# Fitting a nanobody to a helical site on an MmcQ family protein

How can a nanobody grip a surface that is both oily and charged? On this MmcQ family protein, helices present aromatic and aliphatic side chains among lysines and acidic residues. Covering nonpolar groups generally pays, while stripping water from an unpaired charge is costly.

Target: MTDTDILFKNKKADIKRLLSYGFIKREKNYIYSAKLVNDQLEMTVIITEAGKLSTEIRDTLSKELYIVHKVSNSYGGFVGKVREEHNRILNDIIKNCFDNDTFKSEYSKLVIEYVRKKYNDELQFLWKKFPDNAVFRRKDSNKWYAALLILQKHKLGLKEDGIVEIIDLRIKPEELISLIDNKKYFPGYHMNKKHWFTICLDGSVPIEEIFSHIDKSYTLAQ

Starting nanobody: EVQLVESGGGLVQPGRSLTLSCAASGFDVFLYRMGWYRQAPGKQRELVAAISIFGTKYADSVKGRFTISRDNAKNSIYLQMNSLRPEDTALYYCARNSLVNRRIADIVWGQGTQVTVSS

Predicted structure:
Amino acid sequence: MTDTDILFKNKKADIKRLLSYGFIKREKNYIYSAKLVNDQLEMTVIITEAGKLSTEIRDTLSKELYIVHKVSNSYGGFVGKVREEHNRILNDIIKNCFDNDTFKSEYSKLVIEYVRKKYNDELQFLWKKFPDNAVFRRKDSNKWYAALLILQKHKLGLKEDGIVEIIDLRIKPEELISLIDNKKYFPGYHMNKKHWFTICLDGSVPIEEIFSHIDKSYTLAQ
Amino acid sequence: EVQLVESGGGLVQPGRSLTLSCAASGFDVFLYRMGWYRQAPGKQRELVAAISIFGTKYADSVKGRFTISRDNAKNSIYLQMNSLRPEDTALYYCARNSLVNRRIADIVWGQGTQVTVSS
Repeated sequence: MTDTDILFKNKKADIKRLLSYGFIKREKNYIYSAKLVNDQLEMTVIITEAGKLSTEIRDTLSKELYIVHKVSNSYGGFVGKVREEHNRILNDIIKNCFDNDTFKSEYSKLVIEYVRKKYNDELQFLWKKFPDNAVFRRKDSNKWYAALLILQKHKLGLKEDGIVEIIDLRIKPEELISLIDNKKYFPGYHMNKKHWFTICLDGSVPIEEIFSHIDKSYTLAQ
Repeated sequence: EVQLVESGGGLVQPGRSLTLSCAASGFDVFLYRMGWYRQAPGKQRELVAAISIFGTKYADSVKGRFTISRDNAKNSIYLQMNSLRPEDTALYYCARNSLVNRRIADIVWGQGTQVTVSS
């Protein structure tokens, strides 16, 4: 994987925002250019139709490719400046033109949009070691009312192979026993199983039912 | 039990306005795609307007004249009908549908309220 591949992992370009940022569509690609180091170099950012990103840097006068190479001595000041400006531009493009695409299921995306519309909350990714774990938290109490995770189906006792995206939600303990069936409603994964339960975001539970559970969890997180 | 109760229909003159109401019970209107449909004599039932958390949709024939709205506190939806025309004459139904995987067979219908536009 290239360094650019690492930076854009779990990111998806928004075409409207690319164009608003200044990308120009050329055939099947989106192209953006910026000057580096007092106009000495020109960086070109290329995003393909498939969403793959690459960059090249050229000398503005000669038009030859600038190949950033390792410099371990005092000459690293210029190369360091080039790296700094290159990465700043890429990070700004990510910030303004790309969305987090960690959770890919239709139901996960609906949950994220529901919470945004109703509660004006965004996912928080709290752990570098667990980039597939995110939470929704109330602004007033700072308490979690939902956790979204990606896990292997066997972790829930399911016989099928593969991964599933899940949501953990709060519940009153007296309601827990009647809800859990280990088919659609599971004991809270990586959560206090007395106060949390798990739903798969795969269509097995109707989305309206999931939204209702989110609202109840939000209330309990006061 | 899921119920939808329409009200506000009646006889009105062309160019006048009318507001339809639909009170829902047994579910939260906020969680569904709610809509108004209408059926004129001898015609198929057609969508007039729909509302969900993700936005609104209107039939072309009513755009700019009709407005759908939702009151979550009263668990109700409304249809404000302005500049009424004789061709708006129909039985108007409140309907609940799913946000995704929408199927006609899964729609929950109200009983309907008659709107008649005549001079």

The structures here are computed rather than measured, so read every effect on binding as a prediction. Numbering runs sequentially along each chain, without an antibody scheme. Each step makes one replacement in the current lead, initially the starting nanobody.

## Step 1: I53W

Problem: The starting nanobody has no reliable pose, so the contacts of its CDR2 residue I53 are unknown. What does tryptophan do here?

Solution: Predicted binding is reduced. The pose stays uncertain, leaving no contacts to explain why.

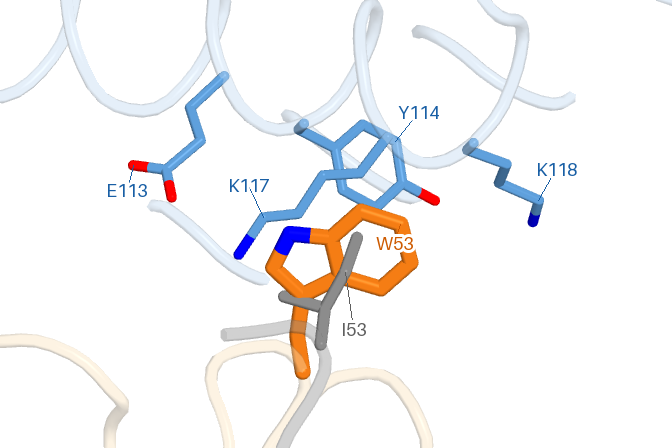
I53W, with the old side chain gray, the new one orange, and target E113, Y114, K117 and K118 blue. Each close-up shows one of several predicted models, with close polar atoms joined by dashes; the discussion ignores those that don't recur across predictions.

## Step 2: Y32K

Problem: Binder Y32, in CDR1, also has no known partners. What if it becomes a positively charged lysine?

Solution: The replacement is predicted to be harmful. Losing the ring may matter, but no dependable pose shows how.

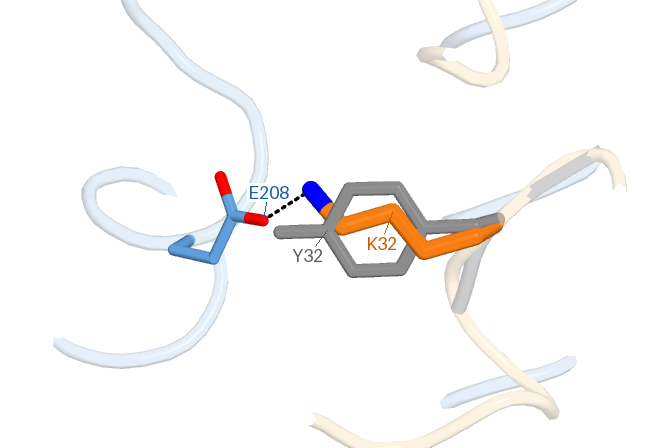
Y32K beside target E208, with the old binder laid onto the new pose.

## Step 3: F54Y

Problem: Tyrosine adds a hydroxyl to binder F54, a CDR2 residue with unresolved contacts. How does it fare?

Solution: Predicted binding is reduced. With the placement still in doubt, the cause is unclear.

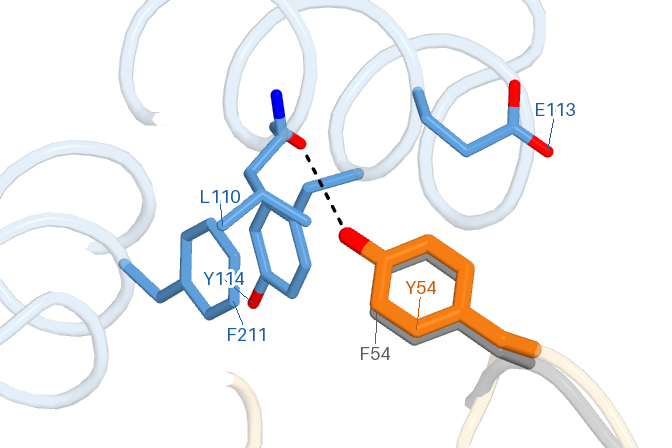
F54Y with target L110, E113, Y114 and F211.

## Step 4: V100Y

Problem: In CDR3, binder V100 cannot be placed against the target. What happens with a much larger tyrosine?

Solution: This is predicted to be harmful, and no trustworthy contacts emerge to account for it.

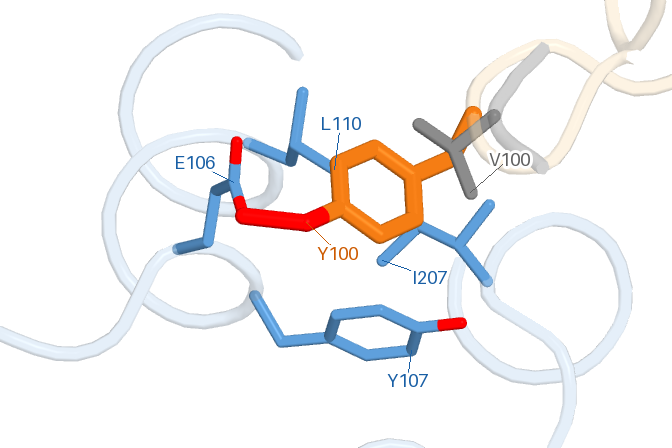
V100Y with target E106, Y107, L110 and I207.

## Step 5: I53Q

Problem: Binder I53 still lacks defined neighbors. How does polar glutamine compare?

Solution: It reduces predicted binding, again without a settled pose. Since tryptophan also loses, the position may prefer a compact aliphatic group.

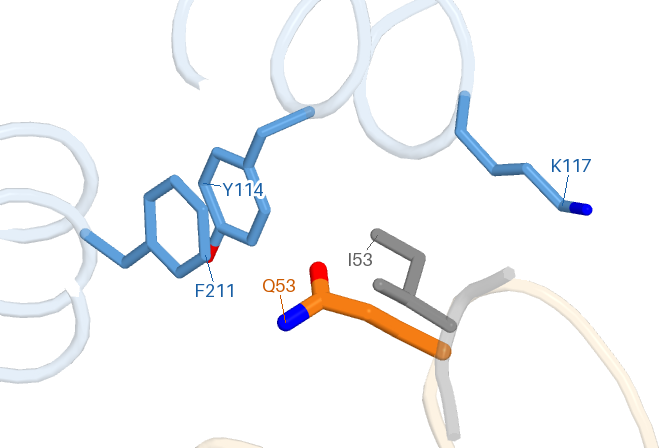
I53Q with target Y114, K117 and F211.

## Step 6: Y32R

Problem: What does arginine, with its flat, charged tip, do in place of the unlocated binder Y32?

Solution: Like lysine, it is predicted to be harmful. The pose is unreliable, but positive charge seems a poor substitute for this ring.

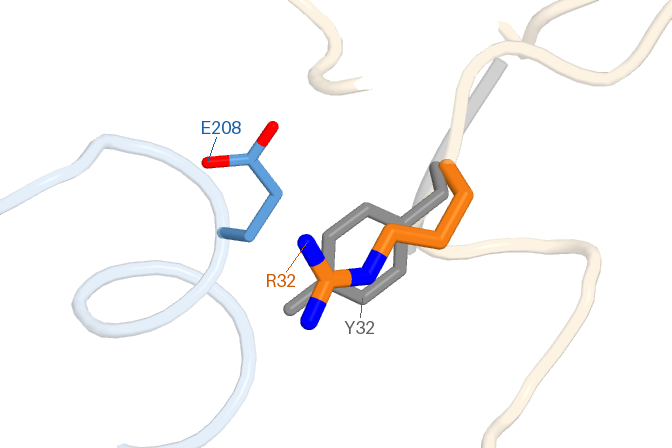
Y32R beside target E208.

## Step 7: F30W

Problem: Binder F30, in CDR1, has no established contacts. Does a larger ring system change anything?

Solution: Predicted binding is essentially unchanged, so the starting nanobody remains the current lead. W30 rests against target K118, a contact that brings no clear advantage.

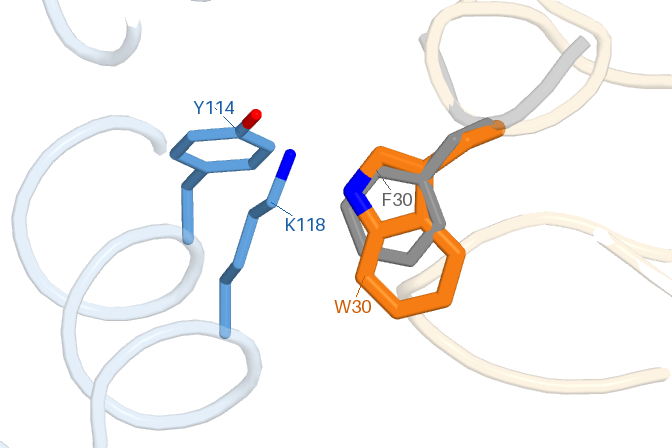
F30W with target Y114 and K118.

## Step 8: F30M

Problem: What if the same binder F30 becomes a flexible methionine?

Solution: Predicted binding is improved, and this variant becomes the current lead. M30 lies against target K118. Tryptophan does too, so that contact alone does not explain the gain.

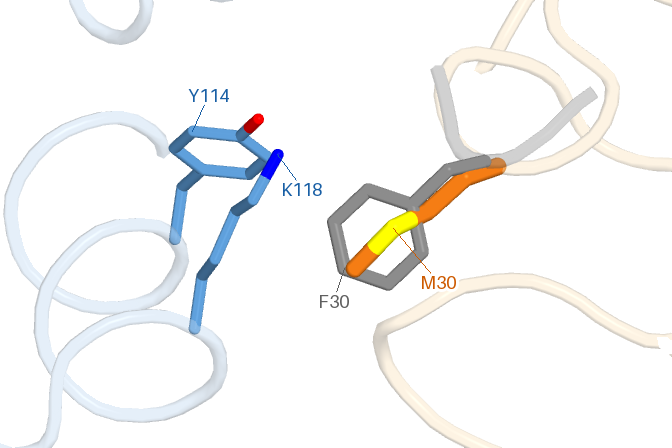
F30M with target Y114 and K118.

## Step 9: F54L

Problem: Binder F54 now touches target L110, E113 and F211. How does the smaller leucine fare?

Solution: The replacement is predicted to be harmful, and F54 stays. The pose becomes uncertain, suggesting that this particular lead relies on the ring's contacts.

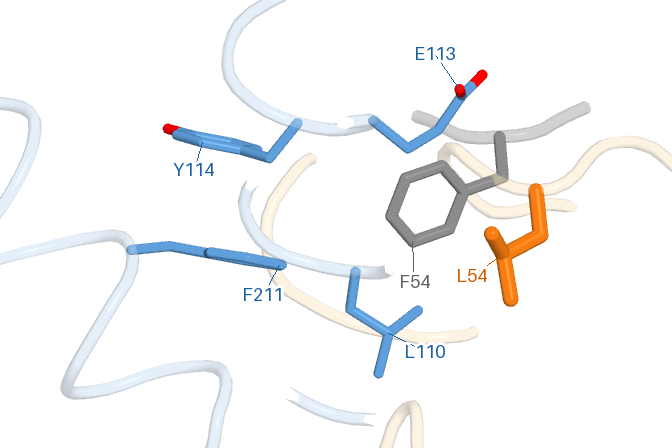
F54L with target L110, E113, Y114 and F211.

## Step 10: L31R

Problem: Binder L31, in CDR1, sits against target Y114 and F211. What happens when arginine meets these rings?

Solution: It improves predicted binding, and R31 joins the current lead. Arginine keeps both aromatic contacts, adds target S212 and forms a salt bridge with target D215, despite the like charge of nearby K118. Elsewhere, binder D28 gains a salt bridge with target K118, while binder I53 loses its packing against target K117. Arginine probably suits the spot because its hydrocarbon stem can cover rings while its tip pairs with an acid.

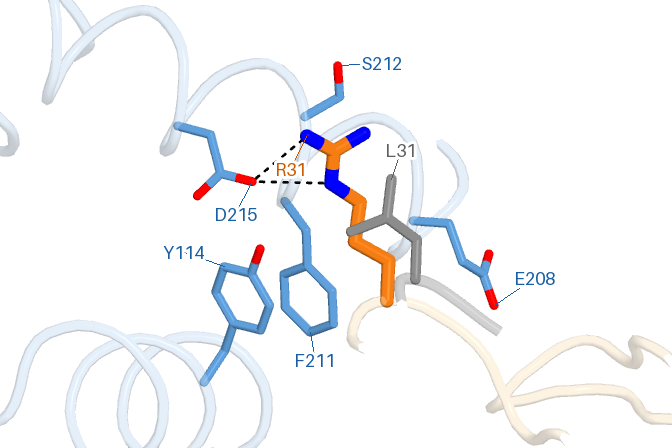
L31R with target Y114, E208, F211, S212 and D215.

## Step 11: R31V

Problem: Binder R31 touches target Y114, F211 and S212 and pairs with D215, but lies close to positive K118. How does short, neutral valine compare?

Solution: Predicted binding is greatly reduced. V31 retains only the two aromatic contacts, so arginine's reach and salt bridge appear to outweigh any repulsion.

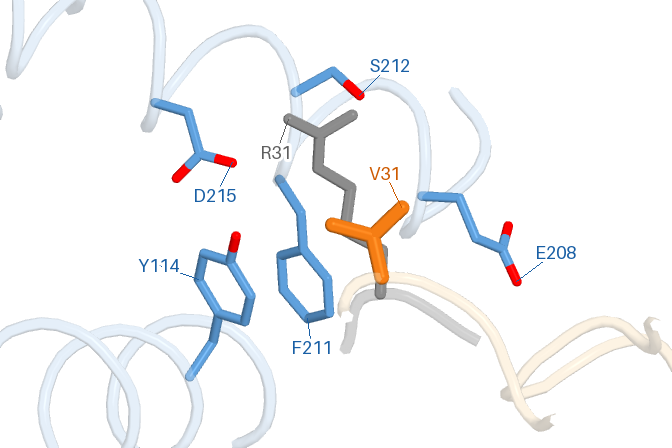
R31V with target Y114, E208, F211, S212 and D215.

## Step 12: Y32M

Problem: In the current lead, binder Y32 leans on target E208. What does methionine do there?

Solution: Predicted binding is reduced. M32 still touches E208, so the contacts give no clear reason, though a rigid ring may fit better than a flexible chain.

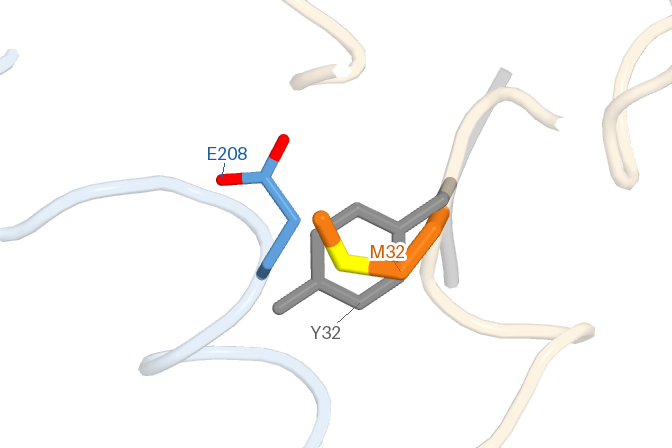
Y32M beside target E208.

## Step 13: Y32E

Problem: What if glutamate replaces binder Y32 against target E208?

Solution: This is predicted to be very harmful, and the binder can no longer be placed reliably. Repulsion between the two acids may compound the loss of the ring.

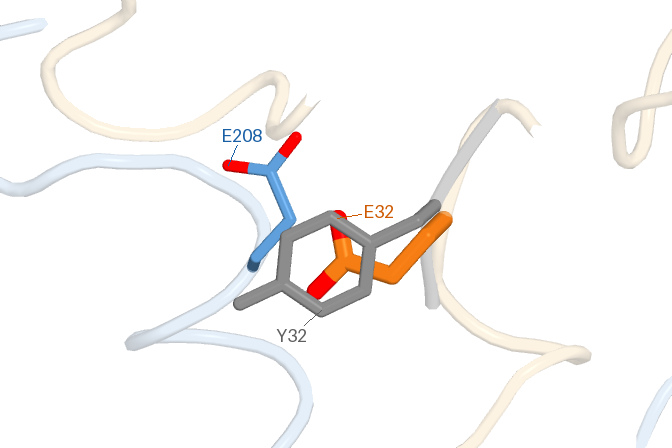
Y32E beside target E208, with the variant laid onto the earlier design's pose.

## Step 14: M30F

Problem: Binder M30 now contacts target K117 and K118. What follows from restoring phenylalanine?

Solution: Predicted binding is improved, and F30 is carried forward. Its ring keeps both lysine contacts and adds target Y114. The preference in step 8 is reversed, and the only other difference is binder R31, which may position CDR1 so that the ring fits.

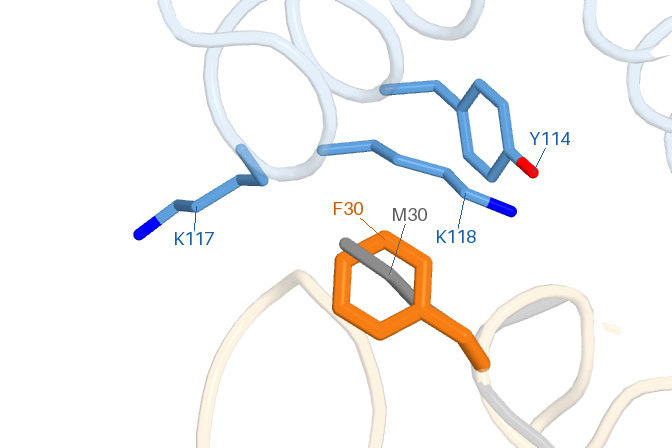
M30F with target Y114, K117 and K118.

## Step 15: R31M

Problem: Here binder R31 touches target Y114, E208, F211 and S212 and pairs with D215, still near K118. How does long, uncharged methionine perform?

Solution: It reduces predicted binding, so R31 stays. M31 keeps Y114, F211 and S212 but loses E208 and the salt bridge, and binder L99 in CDR3 loses contact with target I207. Set beside valine's larger loss, this suggests that both length and charge matter.

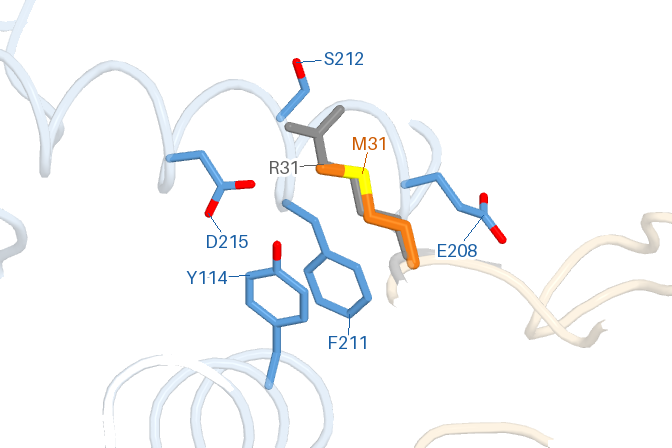
R31M with target Y114, E208, F211, S212 and D215.

## Step 16: F54L

Problem: With binder F30 and R31 in place, F54 touches target L110 and E113. What does leucine do in this setting?

Solution: The replacement is predicted to be helpful and enters the current lead. L54 touches only target L110, but binder I53 gains a backbone hydrogen bond to target K117 and a contact with F211, while binder L99 reaches target L110. Unlike in step 9, the ring has no F211 contact to lose, and a smaller side chain may let its neighbors settle closer.

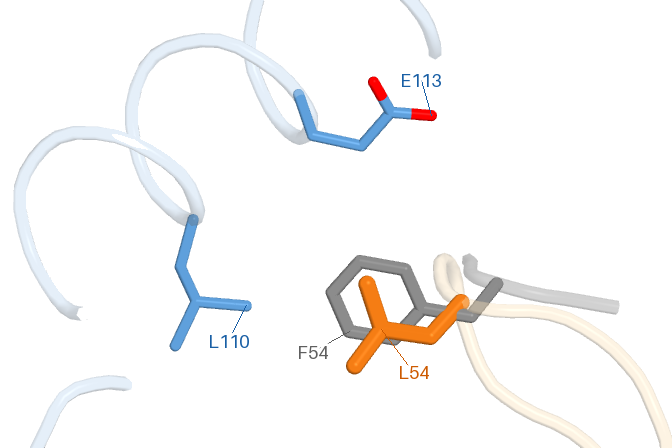
F54L with target L110 and E113.

## What this target wants from a binder

The best design is the starting nanobody with L31R+F54L, and its predicted binding is greatly improved, with a confidently modeled interface.

Final nanobody: EVQLVESGGGLVQPGRSLTLSCAASGFDVFRYRMGWYRQAPGKQRELVAAISILGTKYADSVKGRFTISRDNAKNSIYLQMNSLRPEDTALYYCARNSLVNRRIADIVWGQGTQVTVSS

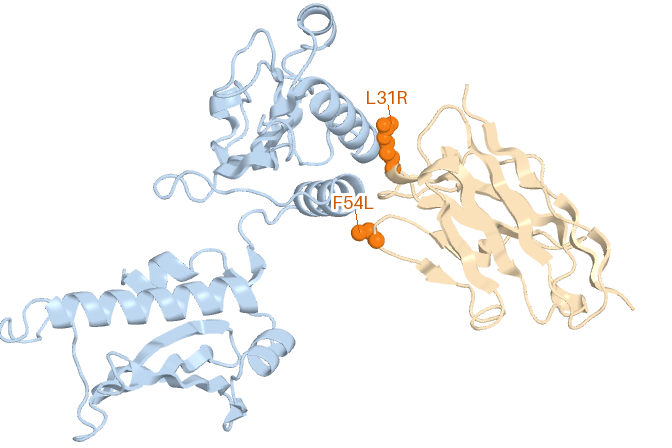
The final complex, with the target pale blue, the binder pale orange and the side chains that differ from the start as orange spheres.

The predictions favor nonpolar cover for target L110, Y114 and F211, flanked by paired charges. In binder CDR1, that means arginine at 31 to span the rings and reach target D215, an acid at 28 facing target K118, and tyrosine at 32 against target E208. Phenylalanine is preferred at 30 once R31 is present.

In CDR2, the predictions favor aliphatic side chains: I53 against target E113, Y114 and F211, and L54 against target L110. In CDR3, L99 covers target L110, I207 and F211 and makes a backbone hydrogen bond to E208, though no replacement tests it. Binder V100 meets target Y107.

The predictions argue against neutral side chains at binder position 31, especially short ones, and against giving up the ring at 32, above all for an acid. They also disfavor tryptophan or glutamine at 53 and tyrosine at 54 or 100, although these are tried only without a reliable pose. Preferences at 30 and 54 reverse as other binder residues change, so judge those positions in context.